Mutations in a minibinder designed against an EthD domain-containing protein

The binder covers a largely hydrophobic surface of an EthD domain-containing protein from Sinimarinibacterium flocculans, formed by helices, strands and loops and bordered by charged residues. All structures and effects on binding described here are predictions rather than measurements, and they may be mistaken.

Target sequence: MLIFAKRRQDLSYDDFVAGYESSHVGLVDALTRSGLHKEMRAYCRNYLRHGHALSAPGRHVDFDLVVEAEFACAEDFALTMRNIAGDDEALDRVNADFDRLLDRSSLRYVVVDERDGGPLAASR

Starting binder sequence: GRRRRSRFDLDVTYEKDDDGNLVVYFNAKDDDGNEETVPFTTPAPSDDPDELRELADQTTQSVFSFFA

This is the structural model for those sequences.
Amino acid sequence: MLIFAKRRQDLSYDDFVAGYESSHVGLVDALTRSGLHKEMRAYCRNYLRHGHALSAPGRHVDFDLVVEAEFACAEDFALTMRNIAGDDEALDRVNADFDRLLDRSSLRYVVVDERDGGPLAASR
Amino acid sequence: GRRRRSRFDLDVTYEKDDDGNLVVYFNAKDDDGNEETVPFTTPAPSDDPDELRELADQTTQSVFSFFA
Repeated sequence: MLIFAKRRQDLSYDDFVAGYESSHVGLVDALTRSGLHKEMRAYCRNYLRHGHALSAPGRHVDFDLVVEAEFACAEDFALTMRNIAGDDEALDRVNADFDRLLDRSSLRYVVVDERDGGPLAASR
Repeated sequence: GRRRRSRFDLDVTYEKDDDGNLVVYFNAKDDDGNEETVPFTTPAPSDDPDELRELADQTTQSVFSFFA
């Protein structure tokens, strides 16, 4: 699954990246160690560099963050969802941290058909 | 080792229950045909279809922040 979001308008890019990596990622890790969140097979944060030369005016991707979140199977996802449904305090903590860093109205998510490897993969 | 990439689709549906709550259903289906459905219940004081859709979207965003 891919998750797209903008940072809060009162955060600089650098403050957002540092805050998200230190606080929000730390919270996900703590919830994973506690067993409430099942271990993700992939958890990648992509911070979008809008000042980069490839980001021409009028072609900007209007997000600051793209997260890839992947579970090994549907059961791990569903178990995490059931744990969240039974723990209002954990859900409130995550959403409070989310609202501190991100613009919730910007949130977009999509299920994707991922393809990796193949005939173009480099070999050593 | 066997590298089976278990992919799953996610579908989100909702309904209002008999107690005046919105129930948002998260349905996950994997490539092996396993299906898991997880309900989230939130109070729904309005019967307006547009307000119910918005509440379902807010519920979905709140839950998915957990994976961000």

The 68-residue binder starts with its C-terminal helix against the target, presenting Phe64, Phe66 and Phe67. Its strands cover the target helix bearing Phe77 and Met81, and its arginine-rich N-terminal loop lies beside an acidic patch. Each mutant is made from the best design so far and compared with it.

The R5K/R7E mutant's predicted grip on the target is about as tight as before. In the binder's N-terminal loop, Arg5 forms salt bridges with target Glu70, Glu114 and Asp116, while Arg7 rests against Asp113. Lys5 only touches Glu114, and Glu7 finds no lasting partner. These probably exposed charge pairs may be worth little, or their loss may be offset by relief of the repulsion between Arg5 and target Arg41. Neither mutation is kept.

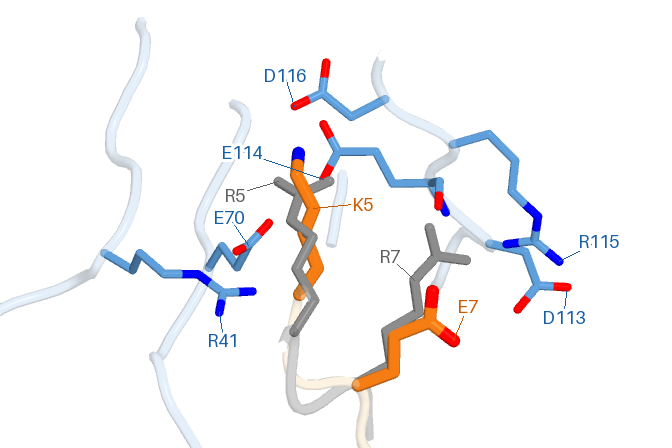
R5K and R7E near target Glu70, Asp113, Glu114 and Asp116, with old side chains gray, new ones orange and target residues blue. Each close-up shows one of several predicted models, with close polar atoms joined by dashes; the description keeps to bonds found in a majority of the models.

The binder is next changed by A28D and F67Y. What follows for predicted binding is severe impairment, with no reliable placement on the target. Ala28, on the second strand, had touched target Phe77, and Phe67 had nestled among Met1, Phe71, Phe77 and Met81. Both mutations bring polar groups into greasy surroundings, where shedding water is costly, so either could be responsible. Both are dropped.

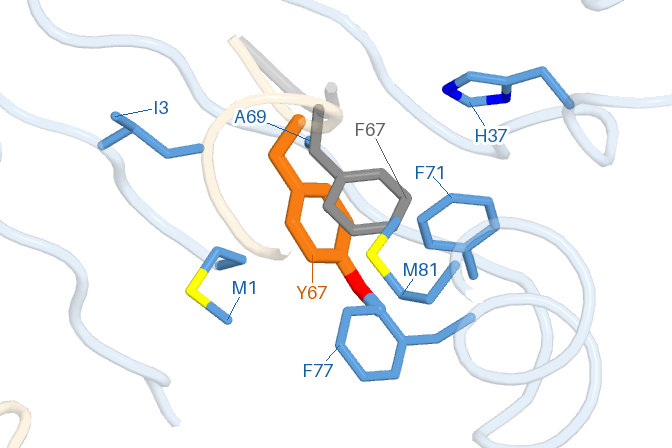
F67Y with target Met1, His37, Phe71, Phe77 and Met81.

With F40Y and S62N, the modelled complex seems just as tightly bound. On the third strand, Tyr40 keeps target Ala85 and exchanges Met81 and Ile84 for Leu91. In the helix, Asn62 retains the backbone hydrogen bond to target Asn95 and moves its side-chain hydrogen bond from Asn95 to Arg104. The exchanges appear roughly even, and the starting design remains the reference.

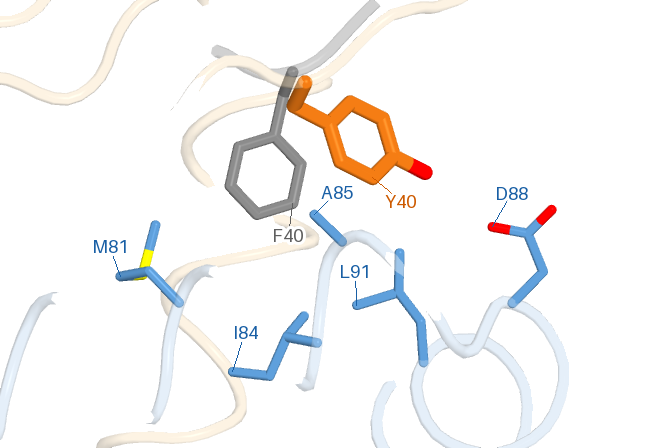
F40Y with target Met81, Ile84, Ala85 and Leu91.

The S65A/F67L mutant is predicted to grip the target more tightly. Ser65 had hydrogen-bonded to target Asn95 and touched Phe98. Ala65 lies against Val94, Asn95 and Phe98, and its backbone bonds to His24. Leu67 retains only Met1 and Phe71 from the phenylalanine's broader reach, while binder Phe8 and Phe26 gain target Phe71 and Phe77, respectively. Smaller, helix-favoring side chains may let the binder settle better, although their contributions cannot be separated. Both are carried forward.

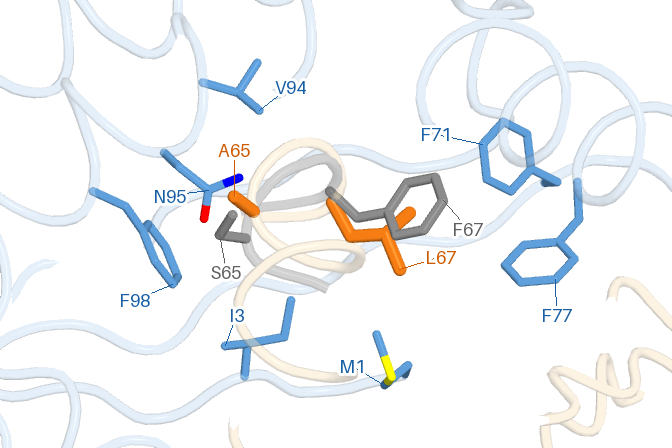
S65A and F67L with target Met1, Phe71, Val94, Asn95 and Phe98.

A65T and F66L are then introduced, and the computed result is impaired binding. Thr65 keeps target Phe98 and hydrogen-bonds to Tyr109, but gives up His24, Val94 and Asn95. Leu66 stays against Met81, Ile84 and Val94 and adds Leu91, but loses Thr80 and His37, including the backbone hydrogen bond to the latter. The lost backbone bonds, or threonine's poorer fit in a helix, may account for the decline. The pair is discarded.

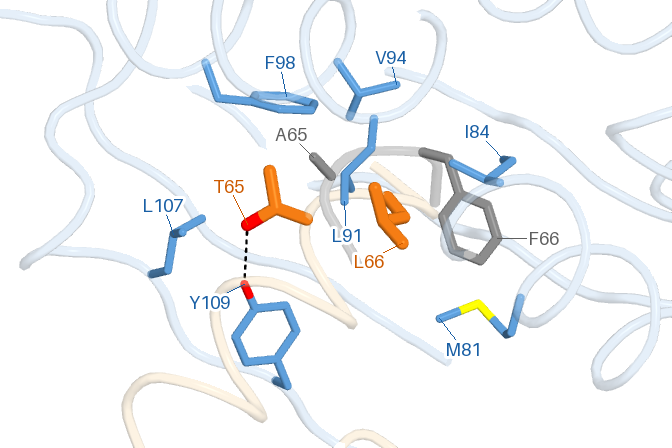
A65T and F66L with target Ile84, Val94, Phe98 and Tyr109.

With F40V and L67I, the complex seems as tightly bound as before in the prediction. Phe40, which here touches target Ala85 and Leu91, becomes a valine that only grazes Ala85. Ile67 keeps the leucine's partners, Met1 and Phe71, and adds Phe77. Either both positions tolerate these hydrophobic replacements or a loss and a gain cancel. Neither is retained.

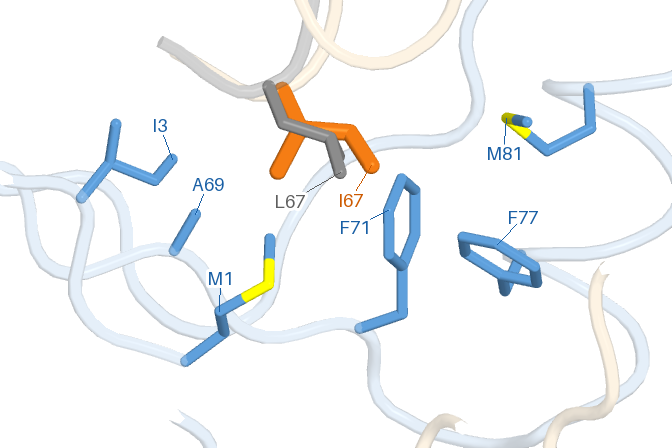
L67I with target Met1, Phe71 and Phe77.

The F66V mutant's expected grip is neither tighter nor looser. Valine gives up the ring's packing against target His37 and Thr80, yet preserves the backbone hydrogen bond to His37 and the contacts with Met81, Ile84 and Val94. A modest hydrophobic side chain thus appears sufficient at this helix position. The best design so far keeps Phe66.

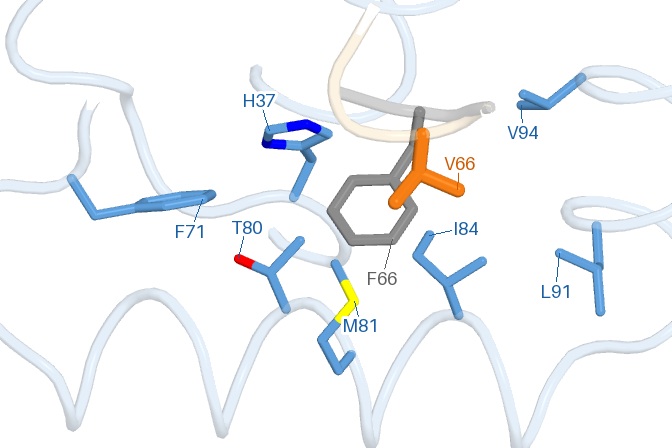
F66V with target His37, Thr80, Met81, Ile84 and Val94.

The binder is changed by G1N and F66G, and predicted binding is greatly impaired, leaving no trustworthy model of the complex. Gly1, at the N-terminus, had no persistent target contact, whereas Phe66 had filled the space beside target Met81, Ile84 and Val94. Glycine would empty that space and could loosen the helix, making F66G the likelier cause, though it is not tested alone. Both are rejected.

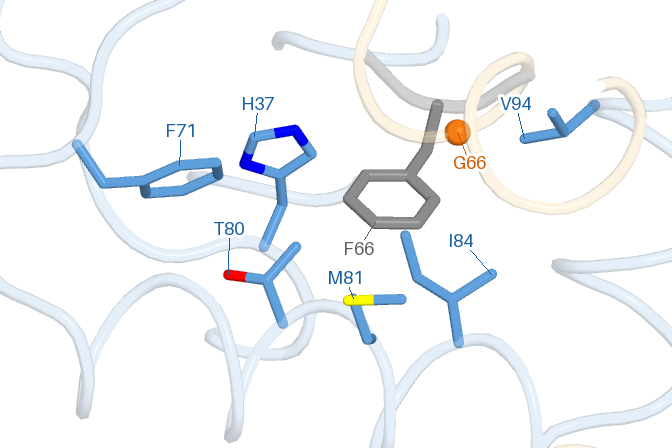
F66G with target His37, Met81, Ile84 and Val94.

With V38I, the computed complex seems more loosely bound. This third-strand residue keeps target Ala78, Met81 and Arg82 and now also reaches Phe77. Elsewhere, binder Asp30 loses target Cys73 and binder Ala65 loses Val94. The extra methyl group may crowd a site that valine already fills, so the added contact brings no benefit. Val38 stays.

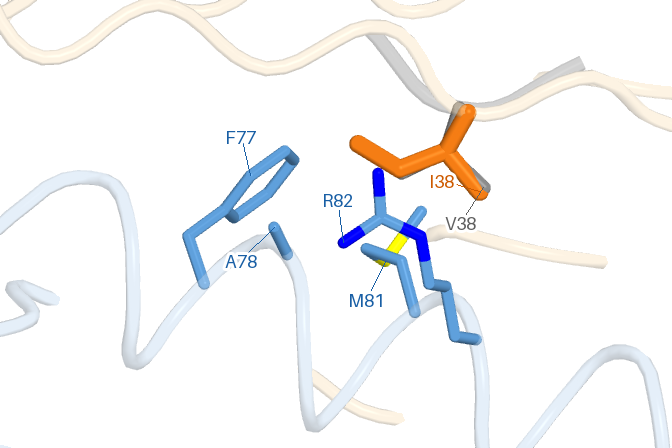
V38I with target Phe77, Ala78, Met81 and Arg82.

The T37S mutant's modelled grip is tighter than before. Thr37, on the third strand, had a backbone hydrogen bond to target Arg82, while Ser37 makes no lasting target contact. Binder Phe40 gains target Ile84, but Asp30 loses its contacts with Cys73 and Ala74, and Ala65 again loses Val94. The contacts do not explain the improvement. T37S joins the best design so far.

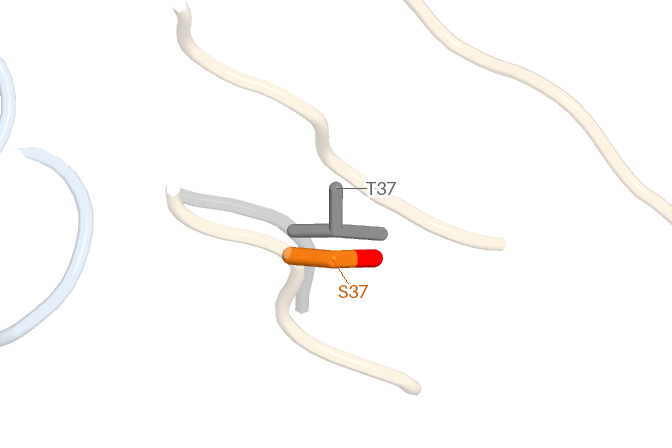
T37S, with no target residue near enough to be drawn.

The binder is changed by T60V and F64M. What follows is a predicted enhancement of binding. Both helix positions keep their partners, target Tyr109 for residue 60 and Met1 and Tyr109 for residue 64. Valine replaces a hydroxyl with a methyl beside the tyrosine ring, and flexible methionine may fit more closely than phenylalanine. Binder Leu67 also gains target Met81, although Phe66 loses its backbone bond to His37. Both mutations are kept, with their separate effects unresolved.

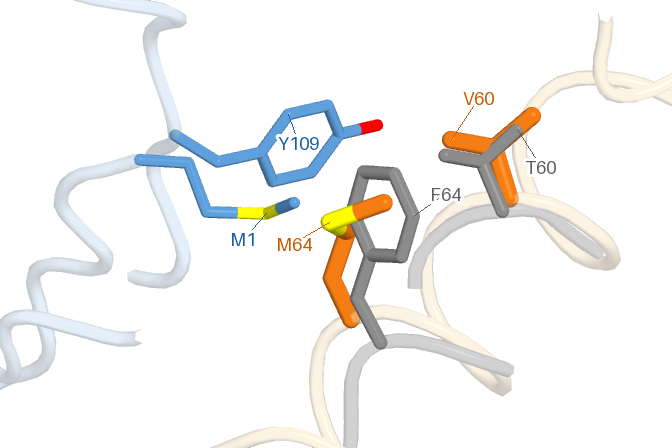
T60V and F64M with target Met1 and Tyr109.

With R7G and A28E, the complex is predicted to be far more loosely bound, and no dependable binding arrangement emerges. Arg7 had hydrogen-bonded to the backbone of target Glu114, and Ala28 had touched Ala74. Since Arg7 was replaced earlier with little net effect, suspicion falls on the glutamate, which would sit near target Phe77 and acidic Glu75. This echoes the mutant containing A28D, but neither isolates position 28. The pair is dropped.

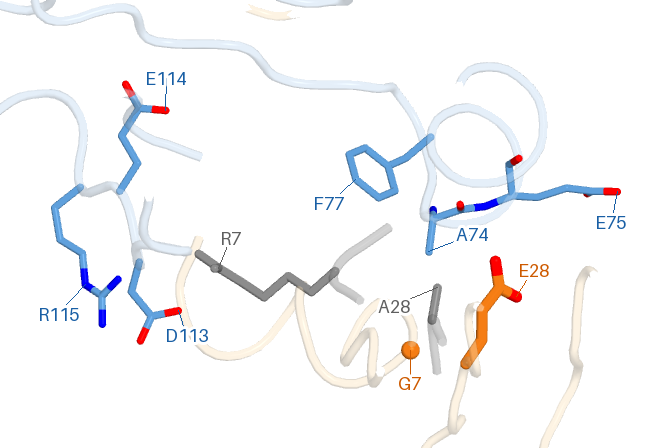
R7G and A28E with target Ala74, Glu75, Phe77 and Glu114.

The F66Y mutant is expected to hold the target more tightly. Tyrosine touches the same target residues as the phenylalanine it replaces: Leu31, His37, Ile84, Leu91 and Val94. No hydrogen bond appears for its hydroxyl, so the local contacts leave the gain unexplained. A small adjustment in seating may contribute, since binder Phe26 now meets target Met81 and binder Arg3 forms a salt bridge with Asp76. Tyr66 is carried forward.

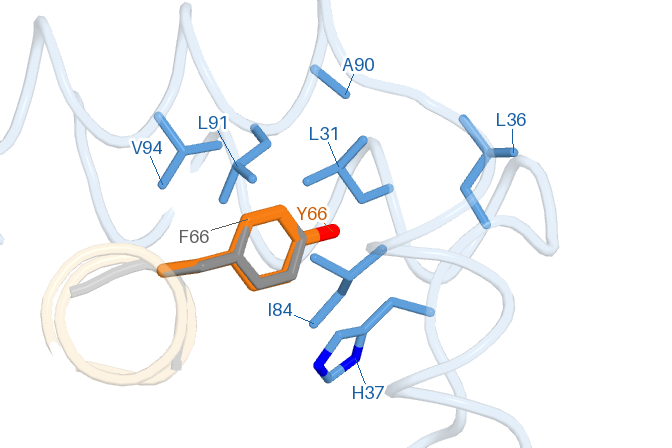
F66Y with target Leu31, His37, Ile84, Leu91 and Val94.

L10N and S37E come next, and predicted binding suffers severely, with no credible docked structure. Leu10, on the first strand, had covered target Phe77 and Val111, while Ser37 only brushed Arg82. A polar amide in place of that leucine is the more plausible cause, although a contribution from Glu37 cannot be excluded. Neither is adopted.

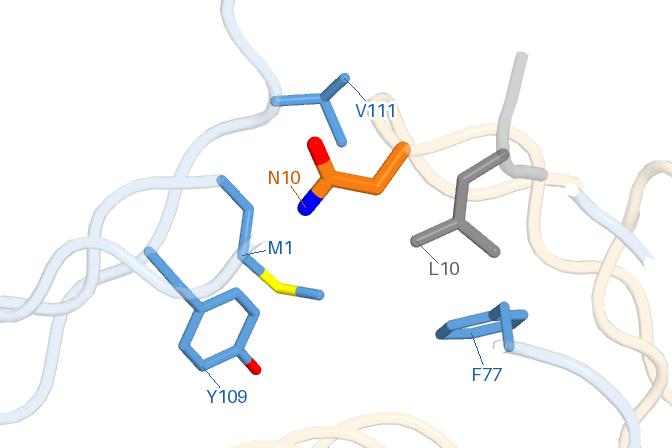
L10N, laid onto the earlier design's pose, with target Phe77 and Val111.

With P39W, the modelled complex seems much more loosely bound. Pro39, on the third strand, only skims target Ala85, and tryptophan finds no stable partner. The binder shifts position, and its Arg3 loses the salt bridge to target Asp76. Proline may matter for shaping the strand between Val38 and Phe40, or the bulky indole may be hard to accommodate. Pro39 is retained.

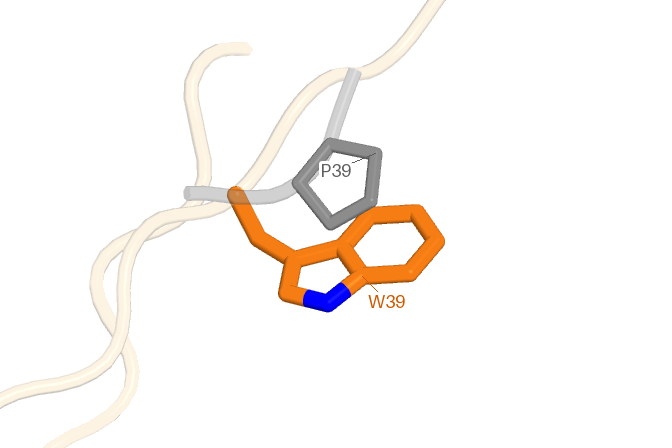
P39W, with no target residue within drawing range.

The E36N mutant's predicted grip is far looser than before. Glu36, on the third strand, lies across target Ala74 and Ala78 and forms a salt bridge with Arg82. The shorter, neutral asparagine keeps only Ala78, and binder Phe8 and Phe26 lose target Phe71 and Met81, respectively. The glutamate's length and charge probably help fasten the sheet to the target helix. Glu36 stays.

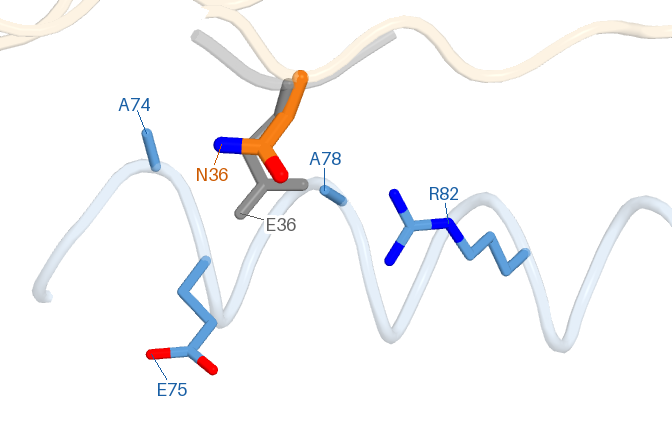
E36N with target Ala74, Ala78 and Arg82.

The best design overall carries T37S, T60V, F64M, S65A, F66Y and F67L. It is predicted to bind far better than the starting design, with a confidently modelled interface.

Final binder sequence: GRRRRSRFDLDVTYEKDDDGNLVVYFNAKDDDGNEESVPFTTPAPSDDPDELRELADQTVQSVMAYLA

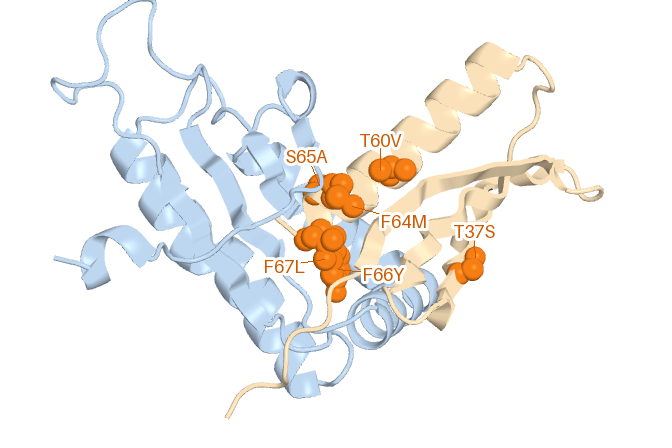
The whole final complex, with the target pale blue, the binder pale orange and side chains that differ from the start as orange spheres.

The predictions favor a binder helix with well-fitted, mostly hydrophobic side chains. Position 66 does best with tyrosine among target Leu31, His37, Ile84, Leu91 and Val94, though phenylalanine and valine also serve. Valine at 60 with methionine at 64 suits the surface around target Tyr109, and alanine at 65, against Phe98, works together with leucine at 67, against Met81. The backbone bonds from binder Ala68 to target Tyr20 and Tyr43 are present in both the starting and final designs, but their importance is untested.

On the strands, the predictions favor nonpolar cover for the target's Ala74–Ala85 stretch from binder Phe8, Leu10, Phe26, Ala28 and Val38, with Glu36 reaching target Arg82, serine at 37 and proline at 39. Position 40 and the loop charges at 5 and 7 appear more forgiving. Isoleucine at 38, tryptophan at 39 and asparagine at 36 are disfavored individually. On the weaker evidence of paired mutations, it also seems best to avoid acidic residues at 28, polar groups at 10 and 67, glycine at 66, and threonine at 65 combined with leucine at 66.